# Swapping residues in a minibinder against a DUF4265 protein

The target is a DUF4265 domain-containing protein from Stieleria varia.

Target sequence: MTSKTNGLFGNRRSGNLPKAANMSAKKKRADSQKHWVKINFALEQEDGYPPVSSESVWASQASDGTLKIESIPFFTDEATFQDSVAVTDEEGELWFDELIEESDNSLIWIIFMESDGQEVIDDLEAAGCDVERCNESQCAVNIPKNVRLKKIRKLLDQYAHNDELDYAEPILRQGQ

Starting binder: MDEILDFVRERAKLFMYYYTQNGKTKMPLELNMGKDYKVKATLEKDENGKWKIVSAKLEEKKQ

A model of the two together, with the target as the first chain:
């Protein structure tokens, strides 16, 4: 008979009701400031890649509490630039929990071979894309709504045909 | 500026292992900070194996 084990409570909290969105419209005049916050994404590593178990990105927090991604991810495919996301707080660190609203941006990852890829990056930026790079071997590319995916694919395929790069399209939000 | 340096440090961590494994001691970064800003930075690995930011510049993206 058991029954009475101290500490039996506490491991099952079904009280994770979502916090109500702020919103009482009456307070909108006091909440105009954005804040930058760091959000962590857990990464699944396979065969040693990616070489890290998490990726930190930056997000902006609007006065209504929504969090919007402000980095172009290098490794996570769970959210991309300008997406709105929900997080969990674990001892002061914010972790991605759920995609709340998709932006219209697409995400491409490029690996360069044979060159540092600067010409490709310059062409992508001239076409209206945003690019982040942290080494000479790869970059992460944001394709905004107003840039046609077909145009970007055609540009990249030119280089890929010559074995100058490979690319992946982890998140496609344009229908082209 | 302190927020910009923290931003650079956190993003640079993603690649420190790669640079160390390949014997490289200079890490140039080009990062976005929202829709309006880009950060261009360089980190260098000192004699003790520590990565330090040696330059960082905030630029507005195309107007």
């Amino acid at each position: 008979m058991t029954s009475k084990t101290n500490g039996l409570f506490g491991n099952r909290r079904s009280g994770n009701l979502p916090k109500a969105a702020n919103m009482s419209a009456k307070k909108k005049r006091a909440d105009s400031q954005k804040h930058w916050v760091k959000i962590n994404f857990a990464l699944e590593q396979e065969d040693g890649y990616p070489p890290v178990s998490s990726e930190s990105v930056w997000a902006s927090q609007a006065s209504d509490g929504t969090l919007k991604i402000e980095s172009i991810p290098f490794f996570t495919d769970e959210a991309t630039f300008q997406d709105s996301v929900a997080v969990t707080d674990e001892e002061g660190e914010l972790w991605f929990d759920e995609l709340i609203e998709e932006s219209d941006n697409s995400l491409i990852w490029i690996i360069f071979m044979e060159s540092d890829g600067q010409e490709v990056i310059d062409d992508l930026e001239a076409a209206g894309c945003d690019v982040e790079r942290c080494n000479e071997s790869q970059c992460a590319v944001n394709i905004p709504k107003n840039v046609r995916l077909k145009k970007i694919r055609k540009l990249l395929d030119q280089y890929a045909h010559n074995d100058e790069l490979d690319y992946a399209e982890p998140i496609l939000r344009q229908g082209q | 500026m302190d927020e910009i340096l923290d931003f650079v440090r956190e993003r640079a961590k993603l690649f420190m292992y790669y640079y160390t494994q390949n014997g490289k001691t200079k890490m140039p970064l080009e990062l976005n900070m929202g829709k309006d800003y880009k950060v261009k930075a360089t980190l260098e690995k000192d004699e003790n194996g520590k990565w330090k930011i040696v330059s960082a510049k905030l630029e507005e993206k195309k107007q």

Every structure and every effect on binding described here is computed, not measured.

## 1. F15I+G34N

The binder's Phe15 rests against target Phe74, Phe75, Cys134 and Gln138, while its Gly34 forms a backbone hydrogen bond with target Glu70. How do these swaps alter the predicted interaction?

It is greatly diminished, and the starting design remains the baseline. The variant has no reliable placement on the target. Isoleucine may cover the aromatic patch poorly, or the loop may need glycine's flexibility.

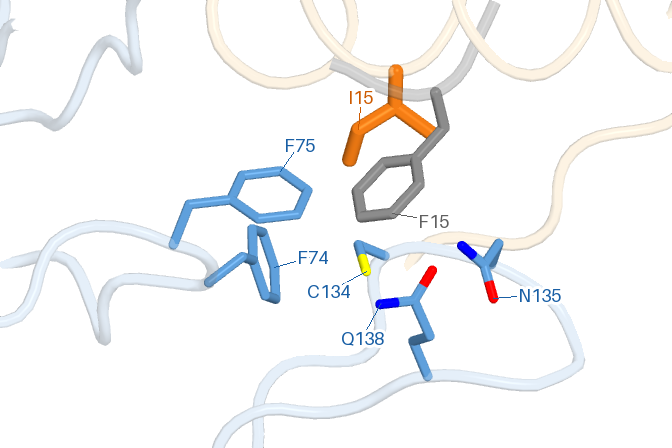
F15I near target Phe74, Phe75 and Cys134, with the old side chain gray, the new one orange and target residues blue. In every panel, a dashed line is a polar contact in that particular model; the text goes by what most predictions agree on, which may be fewer bonds.

## 2. K13R+Y18V

Binder Lys13 grazes target Val52, and binder Tyr18 lies against target Asn135 and hydrogen-bonds to Ser137. In which direction does this pair push predicted binding?

Downward, so the baseline stands. The binder shifts, Arg13 finds no lasting partner, and Val18 touches target Pro51 instead. Valine lacks tyrosine's reach and hydroxyl, which may explain the drop.

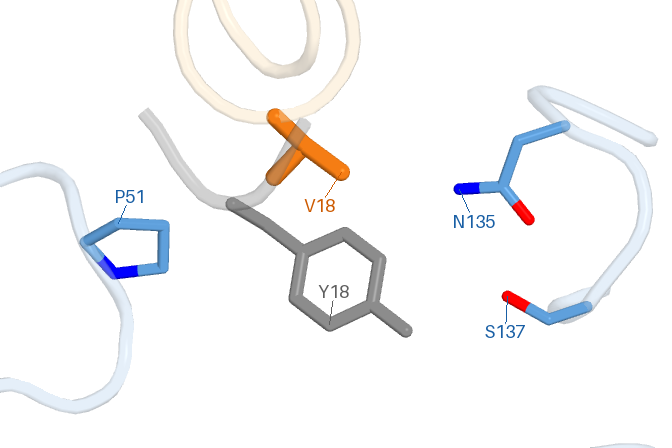
Y18V with target Pro51, Asn135 and Ser137.

## 3. K13F+G34H

Both swaps introduce rings: one where binder Lys13 brushes target Val52, the other where binder Gly34 bonds to the backbone of target Glu70. Which way, if any, does modelled binding change?

It deteriorates sharply, leaving no dependable pose, and the variant is dropped. Since Lys13 contributes little contact, suspicion falls on the loss of glycine, though neither swap is tested alone.

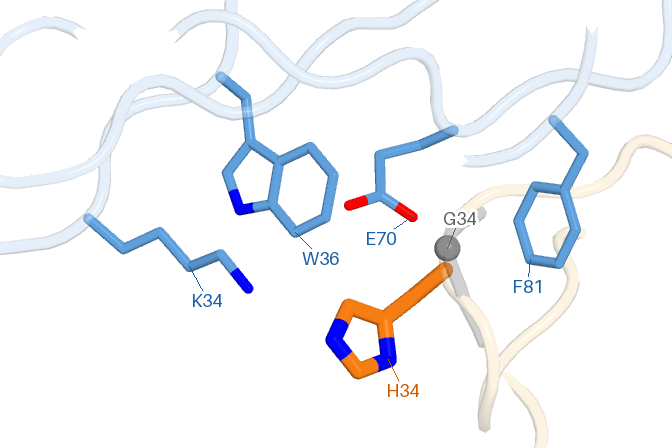
G34H with target Trp36, Glu70 and Phe81.

## 4. L31F+G34A

The binder's Leu31 sits against target Phe74 and Glu132, and its Gly34 pairs with the backbone of target Glu70. Relative to the baseline, would enlarging both be expected to raise or lower binding?

Lower it, and by a lot; the baseline is kept. Again no trustworthy pose emerges. Phe31 could crowd the interface, but three different Gly34 replacements now share this result, suggesting that the loop needs a backbone shape or close approach that favors glycine.

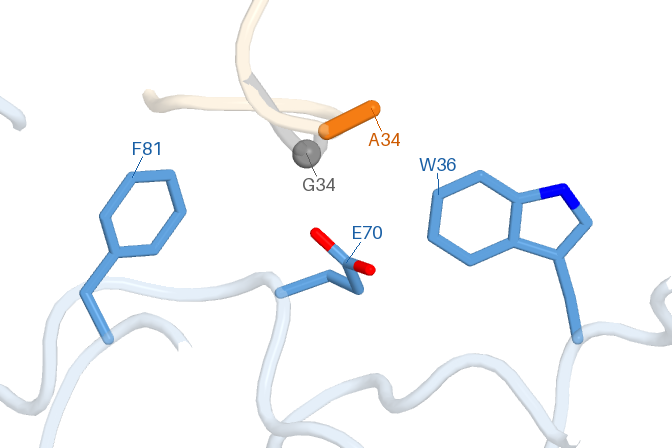
G34A laid onto the earlier design's pose, with target Trp36, Glu70 and Phe81.

## 5. L14M+M33Q

Binder Leu14 touches target Glu55 and Phe75, and binder Met33 leans on target Trp36. Before anyone orders this variant, is it predicted to hurt binding?

Yes, predicted binding suffers, and neither swap is kept. The binder's placement becomes uncertain. Glutamine's polar amide may suit the tryptophan surface less well, and flexible methionine may hold position 14 less firmly than leucine.

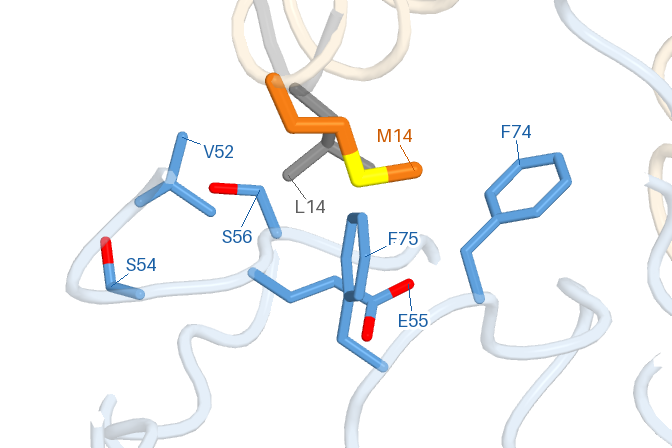
L14M laid onto the earlier design's pose, with target Val52, Glu55, Phe74 and Phe75.

## 6. F7V+M33L

Phe7 in the binder's helix contacts target Trp58, while Met33 in its first strand contacts target Trp36. Does trading them for branched aliphatic residues affect modelled binding?

It seems to: modelled binding improves greatly, and this variant becomes the baseline. Val7 and Leu33 keep the same tryptophan partners, but the binder shifts. Its Asn32 now touches target Ile72 and hydrogen-bonds to the backbone of Glu70. The more compact side chains may let the strand settle better, although the credit belongs to the pair.

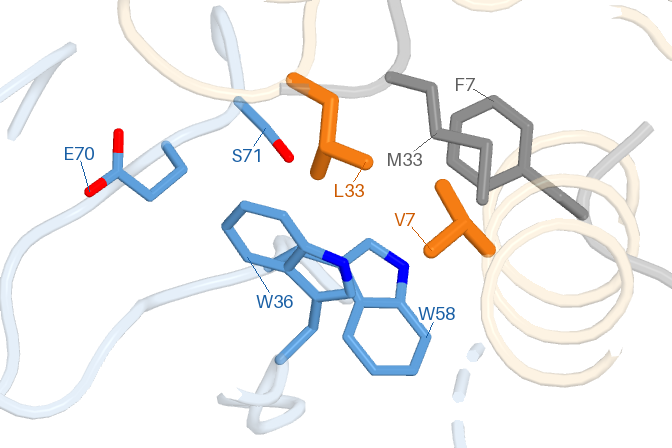
F7V+M33L with target Trp36, Trp58 and Glu70.

## 7. R11K+L33W

Binder Arg11 forms salt bridges with target Glu55 and Glu132, hydrogen-bonds to the backbones of Ser56 and Ile72, and touches Trp58 and Phe74. Binder Leu33 lies against target Trp36. What do these swaps do to the predicted interaction?

They weaken it severely, so the baseline holds. Lys11 retains only the Ile72 and Glu132 links. Trp33 still meets target Trp36, but the pose moves and binder Asn32 loses its bond to target Glu70. The bulky indole may displace the strand; lysine's share of the loss is unclear.

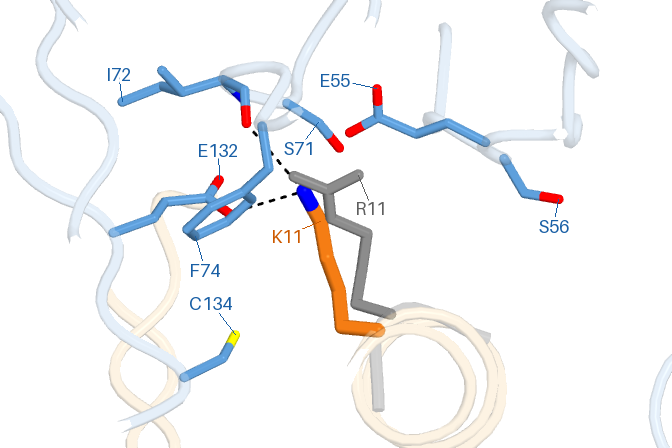
R11K with target Glu55, Ser56, Ile72, Phe74 and Glu132.

## 8. E30Y+L33F

The binder's Glu30 pairs backbone to backbone with target Arg133, and its Leu33 contacts target Trp36. Where do two aromatic replacements push computed binding?

Steeply downward, with no credible pose, and both are discarded. Tyrosine could in principle keep the backbone bond. A second setback involving a ring at 33 hints at limited room there, though Tyr30 may contribute.

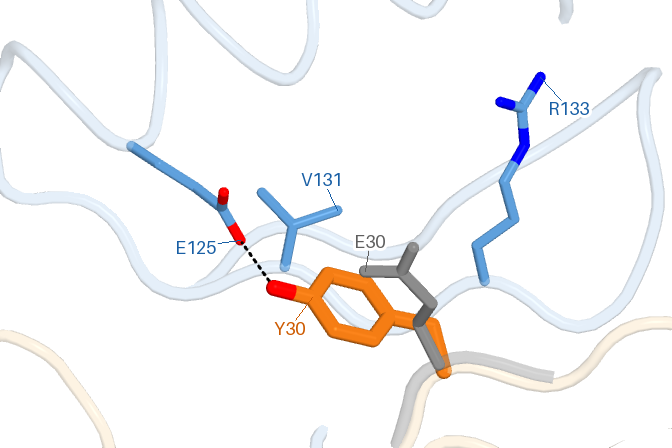
E30Y with target Glu125, Val131 and Arg133.

## 9. L14Y+Y17N

In the baseline, binder Leu14 touches target Glu55 and binder Tyr17 rests on target Pro51. What is the direction of any predicted change in binding?

Downward by a wide margin, leaving the baseline in place. Tyr14 reaches target Val52 and Phe75, while Asn17 makes no stable contact. The binder shifts, separating its Phe15 from target Gln138 and breaking its Asn32 bond to target Glu70. A ring at 14 may wedge the helix out of position just as the ring against the proline is lost.

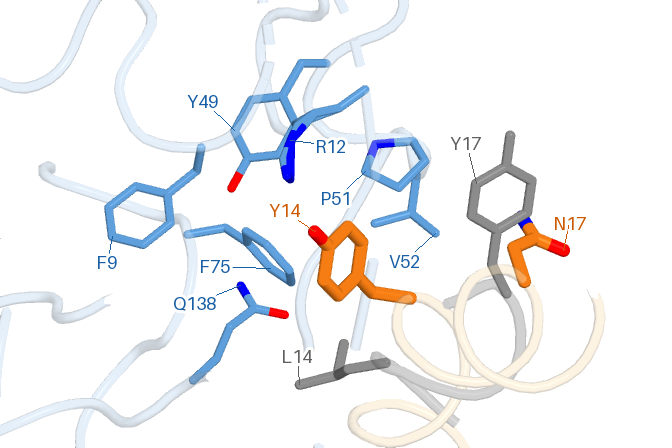
L14Y+Y17N with target Pro51, Val52, Phe75 and Gln138.

## 10. E30R+K61S

Binder Glu30 bonds to the backbone of target Arg133, and binder Lys61 forms a salt bridge with target Asp130. Would these charge changes be expected to raise or lower binding?

Most likely lower it a great deal, so they are not carried forward. Arg30 keeps the backbone bond and gains a salt bridge with target Glu125, but Ser61 loses hold of the target. The pose shifts, and binder Asn32 lets go of target Glu70. The new ion pair apparently cannot offset these losses.

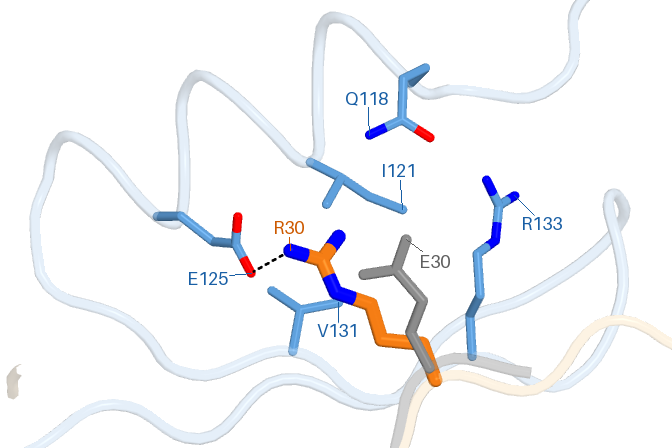
E30R with target Glu125, Val131 and Arg133.

## 11. R11K+N32V

Binder Arg11 has its polar network with target Glu55, Ser56, Ile72 and Glu132. Binder Asn32 bonds to the backbone of target Glu70, touches Ile72 and Glu132, and uses its own backbone to bond to Glu132. Do the predictions say this pair hurts binding?

No, it is predicted to help, and it becomes the new baseline. In a shifted pose, Lys11 keeps only the Ile72 and Glu132 links. Val32 gives up the Glu70 bond, keeps the other contacts and adds target Phe81. Valine favors strands and plausibly suits this hydrophobic spot. R11K also appears in variant 7, so its effect may depend on its partner swap.

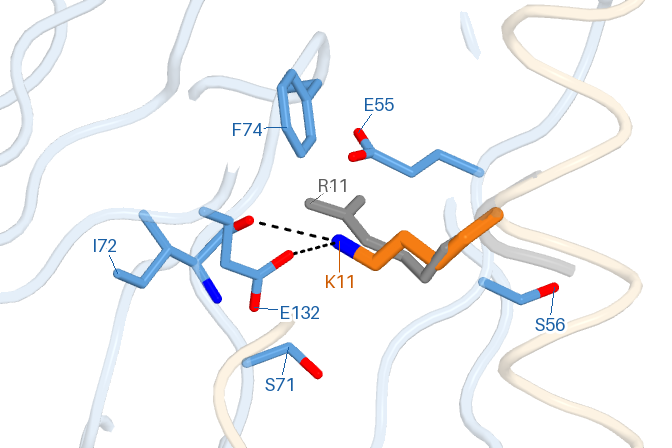
R11K, with the old binder laid onto the new pose, near target Glu55, Ile72 and Glu132.

## 12. D6E+K45L

Binder Asp6 only skims target Lys38, and binder Lys45 has no persistent contact with the target. Does changing them affect modelled binding?

It doesn't appear to, and the baseline is unchanged. The longer Glu6 forms a salt bridge with target Lys38 but also approaches the like-charged Glu93. Leu45 stays off the interface. As the pose shifts, binder Tyr18 loses its bond to target Ser137, so gains and losses may cancel.

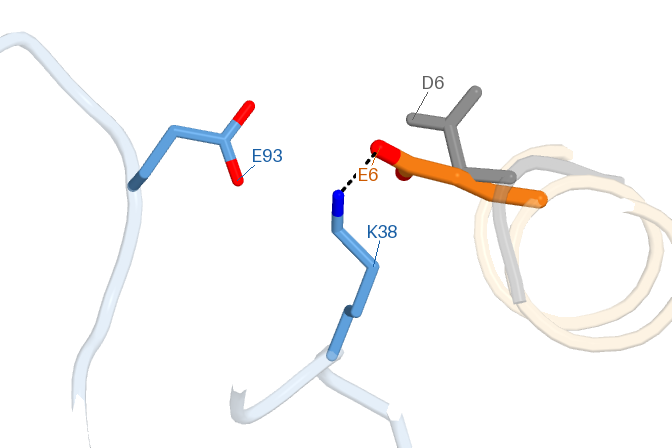
D6E with target Lys38 and Glu93.

## 13. D6E+L29M

Binder Asp6 is at the edge of target Lys38, and binder Leu29 sits against target Cys134. How does this combination alter the computed interaction?

It is diminished, and the variant is set aside. Glu6 finds no steady partner this time, so its salt bridge looks unreliable. Met29 still touches target Cys134. Binder Glu10 gains contact with target Lys38, while binder Ile4 leaves target Trp58. These small changes do not clearly explain the decline.

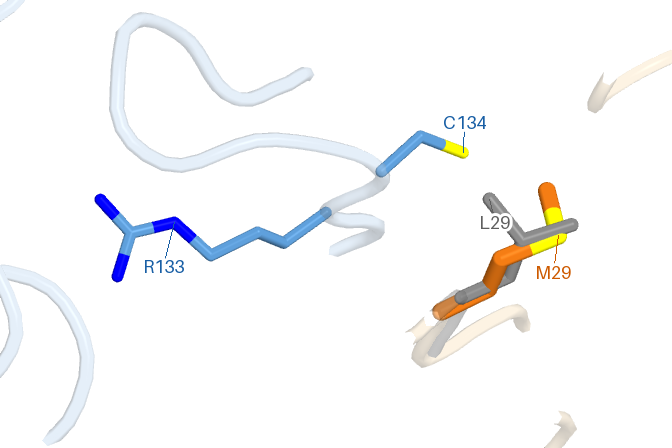
L29M with target Arg133 and Cys134.

## 14. Y18A+Y19S

The binder's Tyr18 and Tyr19 both lie against target Asn135. Tyr18 hydrogen-bonds to target Ser137, and Tyr19 to the backbone of Cys134. In which direction does shrinking them push predicted binding?

Downward; both tyrosines stay. The binder moves, Ala18 loses steady contact, and Ser19 scarcely reaches target Asn135. Serine has a hydroxyl but is probably too short to place it where tyrosine does.

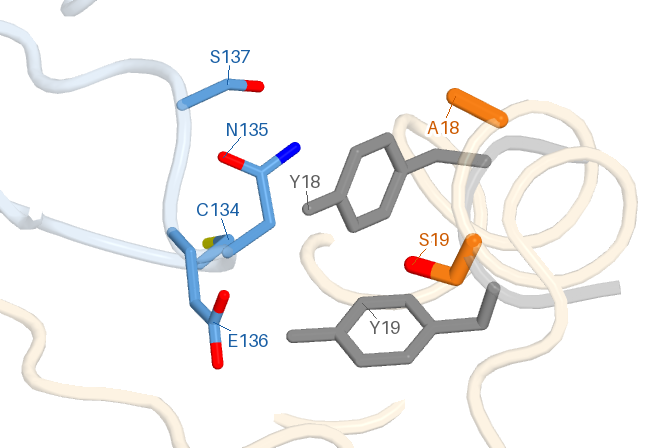
Y18A+Y19S with target Cys134, Asn135 and Ser137.

## 15. M1Y+V32H

Binder Met1 lightly touches target Arg12. Binder Val32 nestles against target Ile72, Phe81 and Glu132, with a backbone bond to Glu132. Which way, if any, does modelled binding move?

It deteriorates markedly, and the baseline stays. Tyr1 has no stable partner. His32 trades target Phe81 for Asp130 and a bond to the Val131 backbone. Binder Lys11 switches from target Glu132 to Glu55, and despite some new packing elsewhere, binder Phe15 loses target Phe75 and binder Tyr18 loses target Ser137. A polar ring at 32 probably fits less well than valine and unsettles the helix contacts.

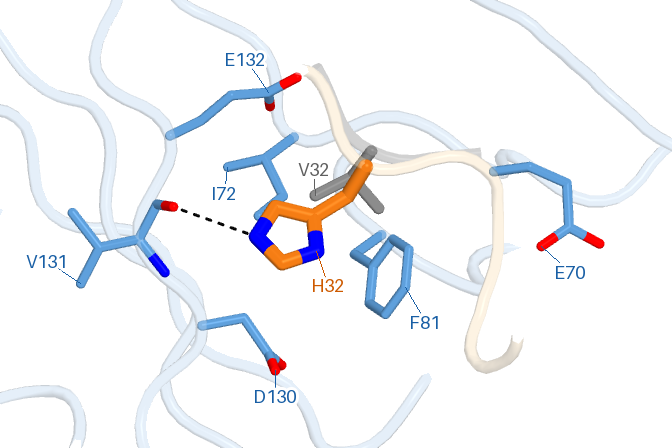
V32H with target Ile72, Phe81, Asp130, Val131 and Glu132.

## 16. V8Y+K61H

The binder's Val8 contacts target Trp58, and its Lys61 pairs with target Asp130. Compared with the baseline, should these swaps raise or lower predicted binding?

Lower it substantially, most likely, and neither is retained. No convincing pose remains. Tyrosine may be too large beside the tryptophan, and mostly neutral histidine is a poor substitute for lysine in a salt bridge.

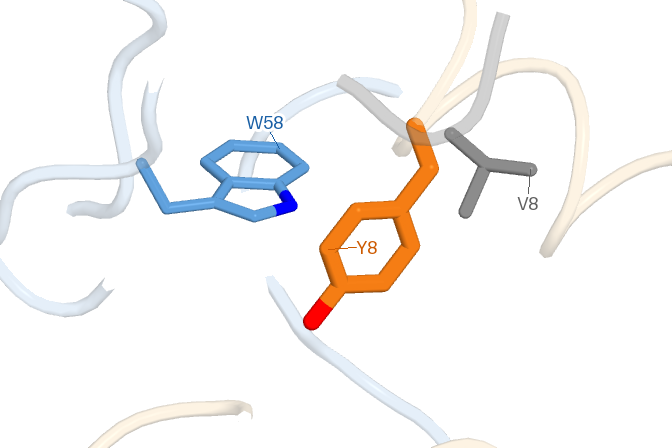
V8Y with target Trp58.

## 17. Y19F+E30I

Binder Tyr19 touches target Asn135 and hydrogen-bonds to the Cys134 backbone, while binder Glu30 pairs with the backbone of target Arg133. Would this variant be expected to hurt binding?

Yes, expected binding suffers, so the baseline is retained. Phe19 lies against target Cys134 and Asn135 but has no hydroxyl to bond with. Ile30 preserves the backbone pairing. The pose shifts, rearranging the helix's contacts around target Lys38 and Trp58. The missing hydrogen bond is a plausible cause, though it is not isolated.

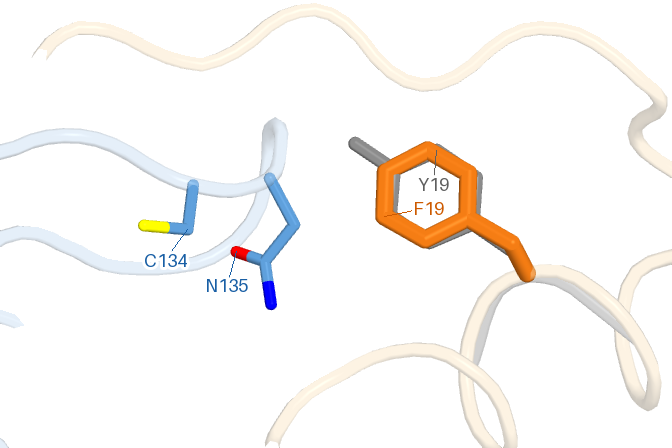
Y19F with target Cys134 and Asn135.

## What does this target want from a binder?

The best design carries F7V+R11K+N32V+M33L and is predicted to bind far better than the start.

Final binder: MDEILDVVREKAKLFMYYYTQNGKTKMPLELVLGKDYKVKATLEKDENGKWKIVSAKLEEKKQ

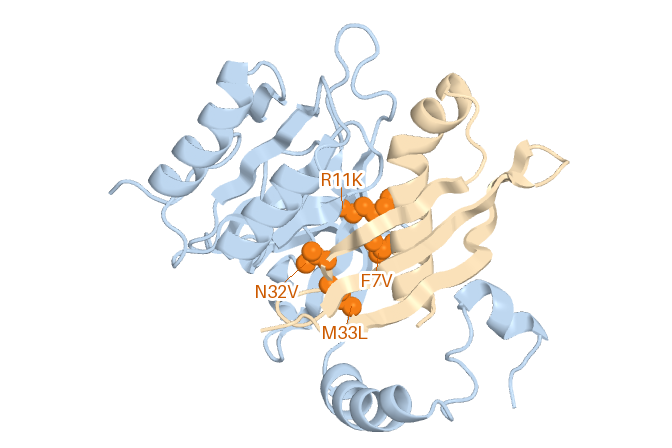
The final complex, with the target pale blue, the binder pale orange and side chains that differ from the start as orange spheres.

Because the swaps come in pairs, preferences at single positions are inferences. The predictions favor compact hydrophobic residues around target Trp36 and Trp58: the binder's Val7, Val8 and Leu33. They also favor a binder strand that bonds through its backbone at 30 and 32 to target Arg133 and Glu132. Val32 covers target Ile72 and Phe81, and Gly34 follows, bonding to target Glu70.

Along the binder's helix, the favored design has a positive charge at 11 facing target Glu132, and Leu14 and Phe15 at the patch around target Phe75. Its Tyr18 and Tyr19 offer rings and hydroxyls to the target loop from Cys134 to Ser137. Outside the helix, binder Lys61 pairs with target Asp130.

The predictions argue against replacing binder Gly34 or Lys61, trimming the two tyrosines, or putting rings at binder positions 8, 14, 32 or 33. They show no net gain for variants that add a salt bridge at the rim while giving up an established contact.